# Reading a minibinder's interface with a nucleoid-associated protein

The target is a nucleoid-associated protein from a Candidatus Saccharibacteria bacterium. The binding site spans its N-terminal helix, a loop between two strands, and a later helix rich in methionine. Every structure and outcome here is a model's prediction, and none has been tested experimentally.

Target sequence: MSMMDKARLAQKALKLQKELKRMQIEAEAGDGDVVVTAGLVISQTSMNVEIKKIDIKPEAAEDLDRLSDLISAAVNQANKELMTEATSKMQEIAGSMNLPGM

Starting binder, 80 residues: DDDDDDADADAEAYQLAAFIRITSFLLNIVKDFAKDVDEDDDDDEDDDDIKDELRNAMPFLKKFAAFFLRQLRRLRRRRR

The predicted pose of the binder on its target:
């Protein structure tokens, strides 16, 4: 691998890191009655999903069992969308780096 | 027998494959840059700036790799 190819691959790795750091997902449940905003957070020695915000419409609070289900659904959906978004970023960068037959 | 699960499982397999390829590339790039082998052709002033940035970014990328793999295992368990 030439030095130019190494530098190009390193720039793509840095792009991936930057995009992952700023990654933020909004997931909804109940036609927007609950909106969860999530991203990634680095703590001590690991990385986890961070729930940054939960927006709840007042009318959703009228049925707490339903609200609890909507919050759970929105959080689970946010986790799935974070994984999908992260995968898309990895695939874009892998595709631009994936020239193995060259 | 698991085609409906396979639609989601195909996405998870695709995510895993993407993860493995990116992680392998990242580790190889970091090893090559951090190794700094004794080669006469190590004239990469602009690449030195990128090496430093990559070294600073690798703790984040390693934690992301562990997180992503952990989440993939968690999602696959819930679908089985």
């Amino acid at each position: 691998m030439s030095m130019m190819d190494k530098a190009r691959l390193a720039q793509k790795a840095l792009k991936l890191q930057k995009e992952l750091k700023r990654m933020q997902i909004e997931a909804e449940a109940g036609d927007g009655d609950v909106v969860v905003t999530a991203g990634l957070v680095i703590s001590q020695t690991s990385m986890n999903v961070e729930i940054k915000k939960i927006d709840i419409k007042p009318e959703a609070a009228e049925d707490l069992d339903r609200l609890s289900d909507l919050i759970s659904a929105a959080v689970n959906q946010a986790n799935k969308e974070l994984m999908t978004e992260a995968t898309s970023k990895m695939q874009e960068i892998a595709g631009s780096m994936n020239l193995p037959g060259m | 027998d698991d085609d409906d699960d396979d639609a989601d499982a195909d996405a998870e397999a695709y995510q895993l494959a993407a993860f493995i390829r990116i992680t392998s590339f990242l580790l190889n790039i970091v090893k090559d840059f951090a190794k700094d082998v004794d080669e006469d052709d190590d004239d990469d002033e602009d690449d030195d700036d990128i090496k430093d940035e990559l070294r600073n970014a690798m703790p984040f990328l390693k934690k992301f790799a562990a997180f992503f793999l952990r989440q993939l295992r968690r999602l696959r368990r819930r679908r089985r």

The binder engages the target with two helices. Helix 1 lays A18 and I22 against target M90, while helix 2 presents F60, F64, F67 and F68 to a largely nonpolar surface that includes target L20, L40, M47 and M83. Each step makes substitutions in the parent sequence, meaning the best design so far, and is compared with it.

## Facing the target's helices

The first step is F19H/E53Q. Binder F19 only grazes target M90, and binder E53 rests on target L14. When you put this pair into the binder, predicted affinity rises. The pose shifts: H19 packs on target M83 and T87 and hydrogen-bonds to T87, while Q53 hydrogen-bonds to target Q11. Pairing polar side chains with polar partners plausibly helps, though neither substitution can be credited alone. Both are carried forward in the new parent sequence.

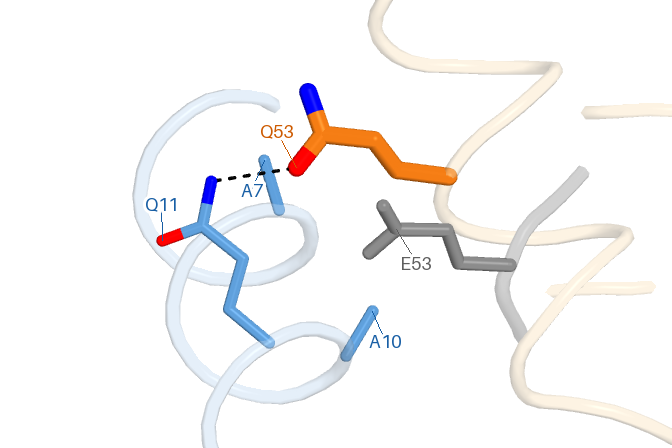
E53Q near target A7, A10 and Q11, with the old binder laid onto the new pose; the old side chain is gray, the new one orange and the target's residues blue. Only one of the repeated predictions is pictured each time, with dashes for its possible hydrogen bonds; the text counts only contacts that most of the models share.

F33Y adds a hydroxyl to a binder ring that packs on target K6, L9 and A10. The variant is probably far looser than the parent sequence, as modelled, and is dropped. No reliable pose emerges, so we can only infer that this patch suits a purely nonpolar ring.

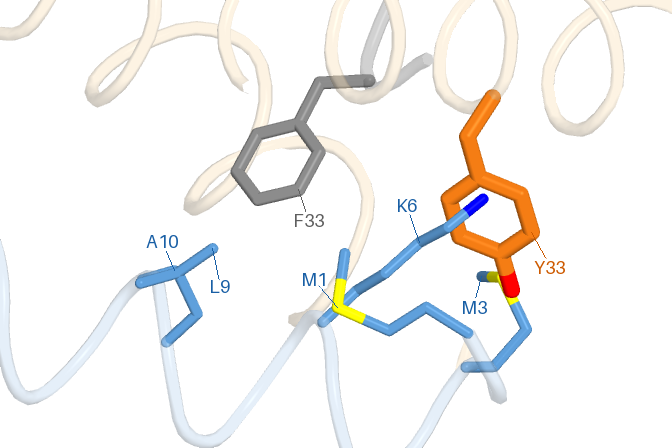
F33Y laid onto the earlier design's pose, beside target M3, K6, L9 and A10.

## The target's loop and the surface beside it

Next comes F25R/K63S. Binder F25 covers target M90, A94 and L99; binder K63 lies along target T45 and S46 and hydrogen-bonds to the backbone of S43. Assuming the binder acquires both, the complex is expected to be less stable. R25 keeps only A94, while S63 finds backbone hydrogen bonds to target Q44 and S46. The bond from binder H19 to target T87 also disappears. Lost nonpolar cover at position 25 is a reasonable suspect, but the pair prevents firm blame. Neither is kept.

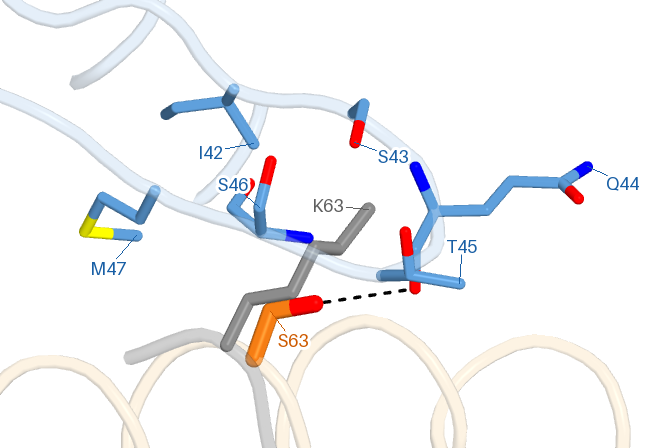
K63S at the target loop, including S43, Q44, T45 and S46.

F64Y alters a binder residue nestled among target L16, L20, M47, A86 and M90. It is a large predicted loss for binding and is discarded. The complex cannot be placed with confidence. A hydroxyl here would probably give up water without finding a hydrogen-bond partner among these nonpolar side chains.

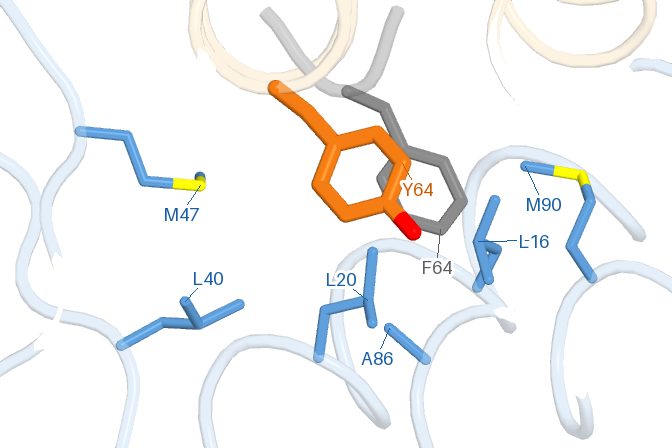
F64Y among target L16, L20, L40, M47, A86 and M90.

## The margins of the interface

R21S shortens a binder side chain that just brushes target Q91. With it in the binder, predicted affinity falls, so R21 stays. S21 makes only a glancing contact with target M102, and the bond from binder H19 to target T87 is lost. Serine favors helices less than arginine does, so the effect may travel through helix 1.

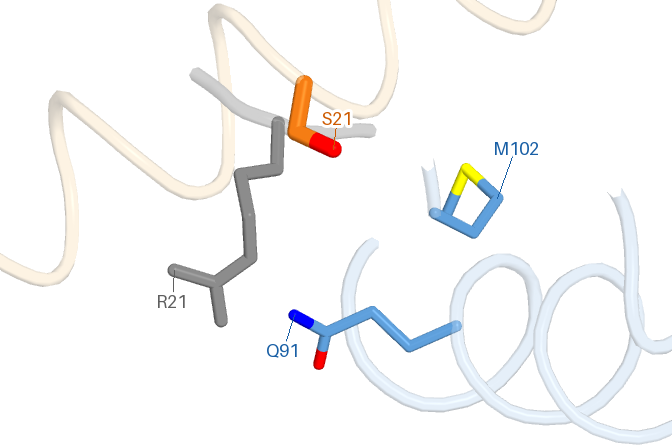
R21S with target Q91 and M102.

P59R replaces a proline in binder helix 2 that has no lasting contact with the target. This variant is predicted to be tighter than the parent sequence. R59 makes no lasting contact either, but elsewhere binder Q15 now meets target T84, L54 meets target M3, and D32 gains a backbone hydrogen bond with target K6, while F64 leaves target L16. Proline lacks the backbone NH that a helix uses for hydrogen bonding, so removing it may let helix 2 seat better. The parent sequence now carries F19H/E53Q/P59R.

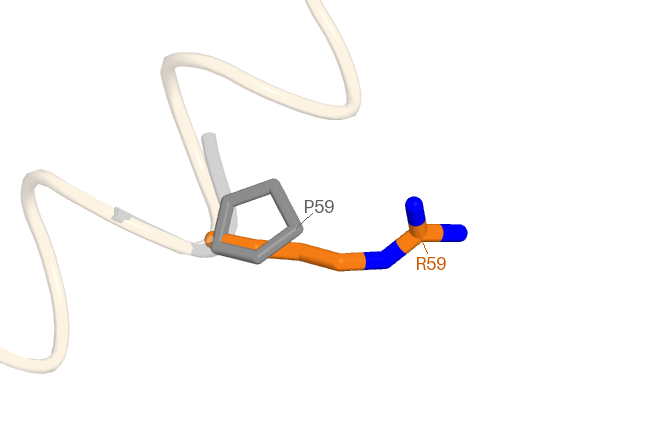
P59R, with no target residue close enough to be drawn.

## Along binder helix 1 and across to target M83

F33Y/Q71R changes the binder ring on target K6, L9 and A10, together with a glutamine that packs on target M83. With both, the modelled complex is much less stable, and the pair is rejected. The pose shifts, with Y33 leaving L9 and picking up target M3 and A7; R71 still rests on M83. The earlier F33Y result makes tyrosine a suspect, but this step cannot separate the two.

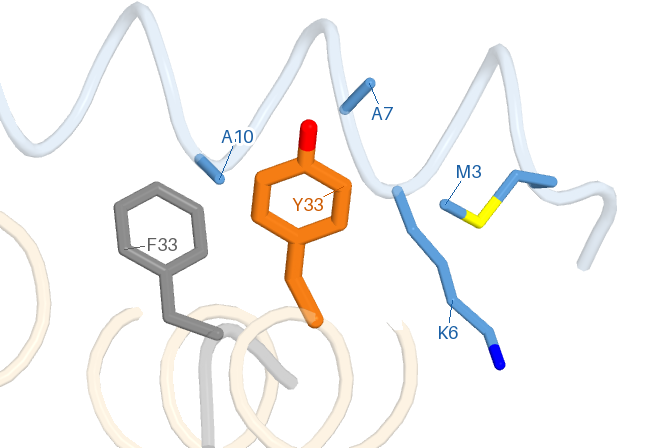
F33Y with target M3, K6, A7 and A10, the old binder laid onto the new pose.

A18F puts a large ring where binder alanine lightly touches target T87 and Q91. The prediction is a large loss for binding, so alanine remains. F18 does pack on T87, but its neighbor H19 loses both its bond to T87 and its packing on target M83, and binder Q15 leaves target T84. The ring seems to gain its contact by crowding out more useful ones.

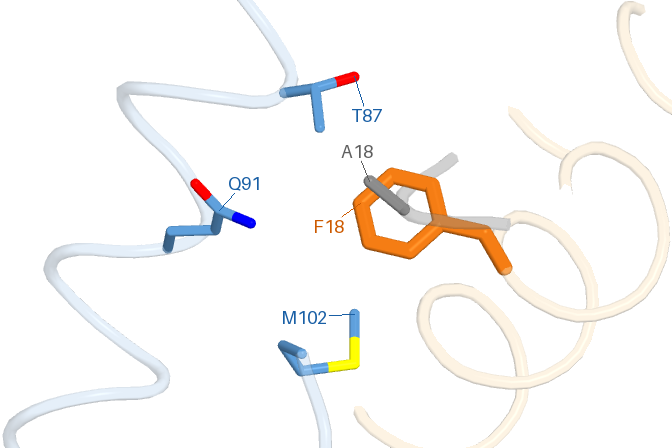
A18F beside target T87, Q91 and M102.

H19Y replaces the binder histidine that packs on target M83 and hydrogen-bonds to T87. When you make this substitution, computed affinity falls sharply, and H19 is retained. No trustworthy pose is found. Tyrosine can hydrogen-bond too, but its hydroxyl sits farther out than histidine's nitrogens and may be poorly placed for T87.

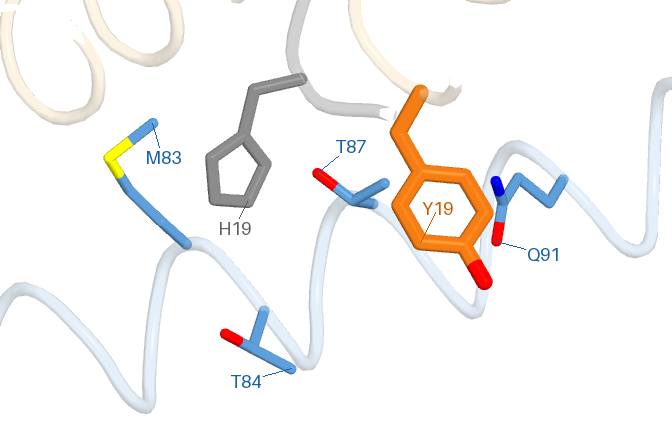
H19Y laid onto the earlier design's pose, near target M83, T84, T87 and Q91.

F33Y now returns alone, in the parent sequence containing R59, where F33 still packs on target K6, L9 and A10. It is predicted to be far looser and is set aside. Y33 again trades L9 for target M3 and A7 as the pose shifts, and binder H19 loses target M83. Tyrosine is thus sufficient for a large setback, perhaps because accommodating its hydroxyl displaces helix 1.

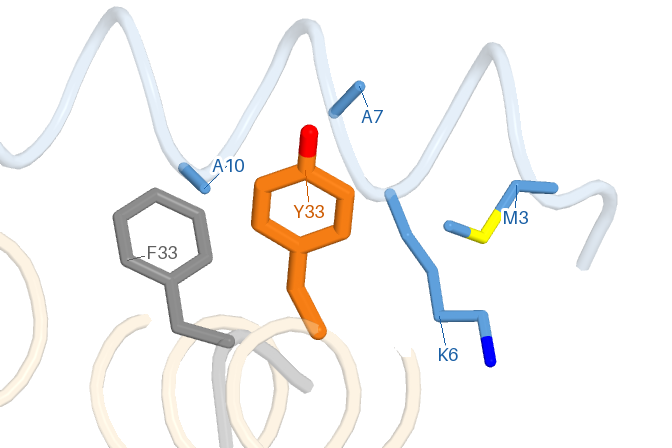
F33Y near target M3, K6, A7 and A10, with the old binder laid onto the new pose.

K31E reverses the charge of a binder residue with no persistent target contact. Assuming the binder acquires it, the complex is expected to be much less stable, so K31 stays. E31 also stays clear of the target, yet distant contacts vanish, including the bond from binder Q53 to target Q11. Local contacts do not explain this; extra negative charge on an already aspartate-rich binder might contribute.

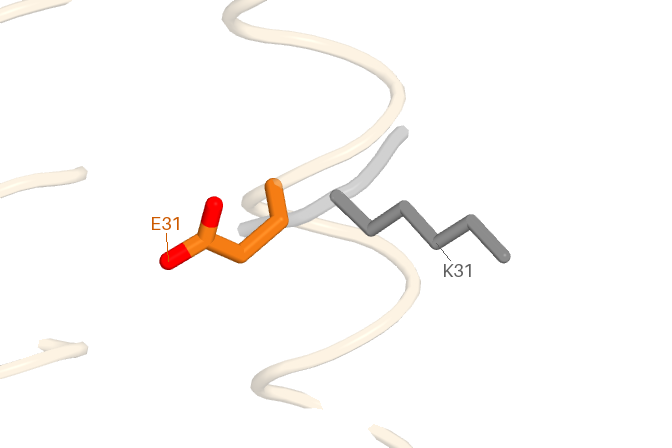
K31E with the old binder laid onto the new pose and no target residue near enough to draw.

H19G removes the binder side chain that meets target M83 and T87. This is a large predicted loss for binding and is not adopted. G19 only skims target T87 and M90, and the bond from binder Q53 to target Q11 goes too. Glycine offers no side-chain packing or hydrogen bond, and it tends to weaken helices. Together with H19Y, this suggests that the position needs both a particular size and a well-placed polar atom.

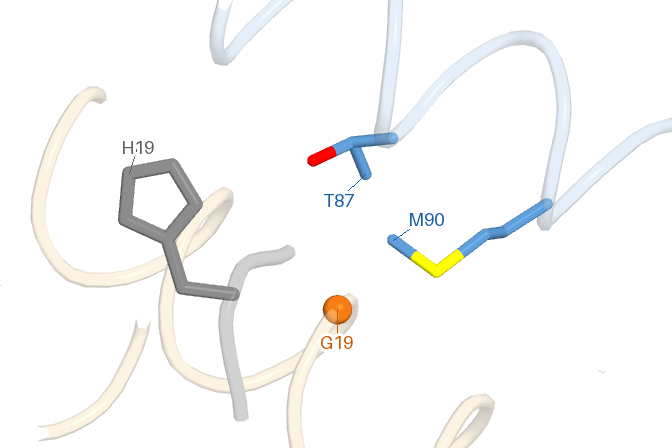
H19G beside target T87 and M90, with the old binder laid onto the new pose.

## Around target M90, K6 and Q11

I22V/Q71R trims a binder isoleucine lying on target T87, M90 and Q91, and lengthens the glutamine on target M83. With these in the binder, predicted affinity drops steeply, and the parent sequence stands. There is no dependable pose to inspect. Valine could leave a gap over M90, but the outcome cannot be assigned to it while R71 is also present.

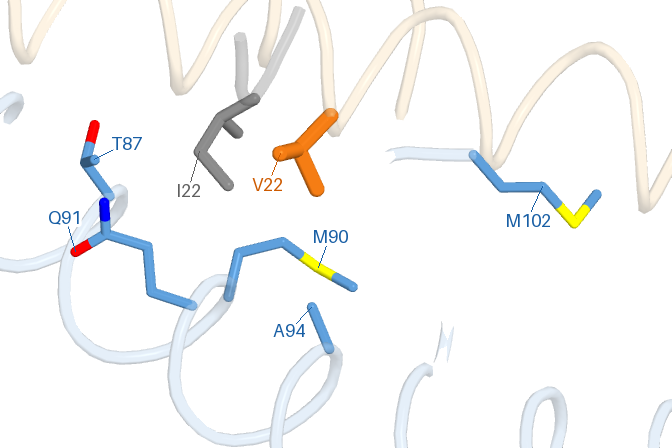
I22V laid onto the earlier design's pose, with target T87, M90, Q91 and A94.

D32E lengthens a binder acid that forms a salt bridge and a backbone hydrogen bond with target K6. As modelled, it is probably looser than the parent sequence, and it is not kept. E32 preserves both interactions, while binder F60 loses target I42, Q15 loses target T84, and F25 and F64 each gain a contact. These exchanges give no clear explanation, though the longer, more flexible side chain may cost more to hold in place.

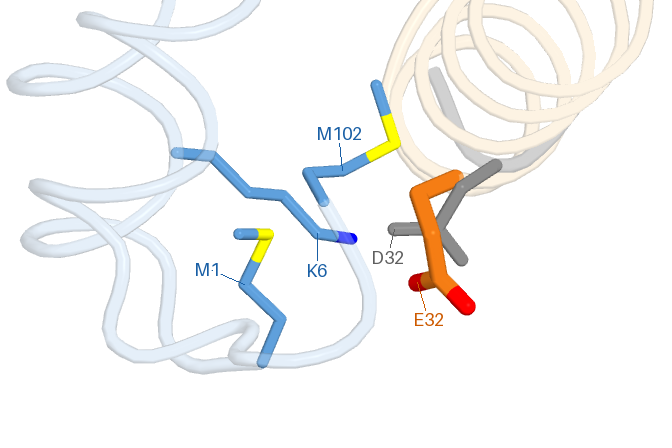
D32E with target M1, K6 and M102.

H19F/Q53E restores two starting residues while keeping R59. In the parent sequence, H19 packs on target M83 and bonds to T87, and Q53 bonds to target Q11. With the reversal, the predicted complex is much less stable, so both parent residues remain. F19 keeps the M83 packing, E53 returns to target L14, and both hydrogen bonds disappear. This supports the value of the polar pair without showing which member matters more.

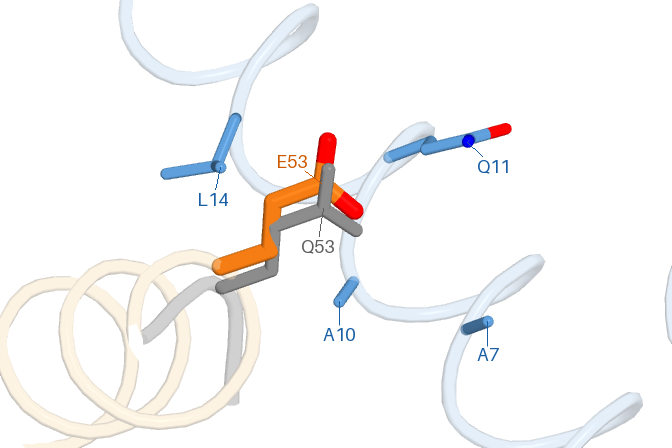
Q53E near target A7, A10, Q11 and L14.

## Nonpolar packing and its rim

I22Y/F64L changes two binder residues that share target M90. I22 also touches target T87 and Q91, and F64 touches target L20, M47 and A86. The pair is a large computed loss for binding and is discarded. Y22 scarcely reaches M90, and L64 retains only M47. Tyrosine may fit poorly and leucine may underfill its pocket, but their separate costs are unknown.

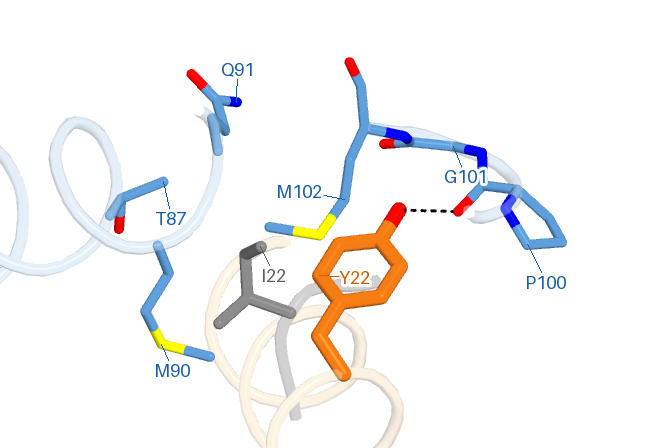
I22Y with target T87, M90, Q91 and M102.

Q71R now appears alone, replacing the binder glutamine that packs on target M83. When you put it into the binder, predicted affinity falls a long way, so Q71 stays. R71 still touches M83, but binder F68 loses target A86, F25 loses target M102, and Q15 loses target T84. A longer, charged side chain may disturb the nearby packing. Since Q71R is costly by itself, the earlier I22V/Q71R result says little about valine.

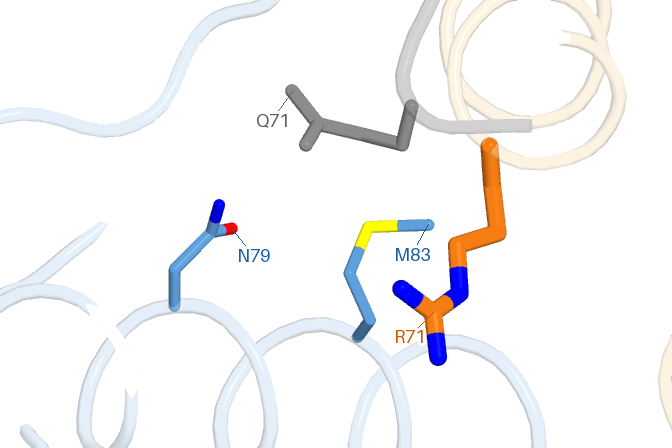
Q71R beside target N79 and M83.

## What this target wants from a binder

The best design overall carries F19H/E53Q/P59R. It is predicted to bind far better than the starting binder, and its interface is modelled with confidence.

Final binder: DDDDDDADADAEAYQLAAHIRITSFLLNIVKDFAKDVDEDDDDDEDDDDIKDQLRNAMRFLKKFAAFFLRQLRRLRRRRR

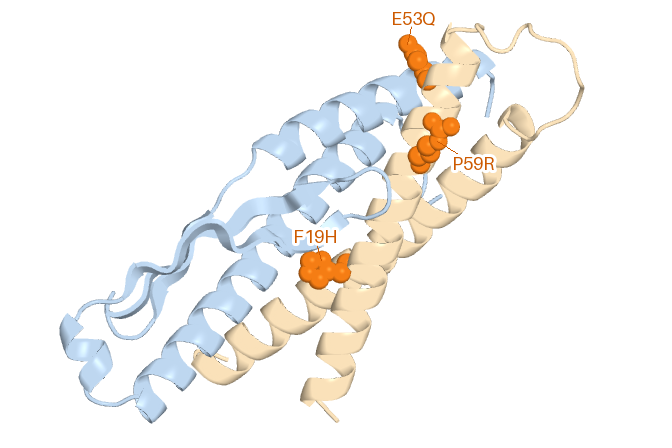
The whole final complex, with the target pale blue, the binder pale orange and the side chains that differ from the start as orange spheres.

The predictions favor a broad nonpolar core. Binder F60, F64, F67 and F68 cover a surface including target L20, L40, M47, M83 and M90, although only F64 among these was varied. I22 and F25 add packing on target M90, but were changed only in pairs. F33 covers target L9 and A10. Plain phenylalanine is favored over tyrosine at both 33 and 64.

Around that core, the predictions favor polar side chains of suitable reach: binder H19 for target T87 together with Q53 for target Q11, aspartate at 32 for target K6, and neutral glutamine at 71 beside target M83. Binder K63 and R70 hydrogen-bond to the target backbone at S43 and M47, though their individual contributions are untested.

The predicted liabilities are a bulky ring at binder position 18, tyrosine or glycine at 19, glutamate at 32 and arginine at 71. Residues with little or no target contact matter too: the predictions favor keeping R21 and K31, and replacing the proline at 59 with helix-friendly arginine.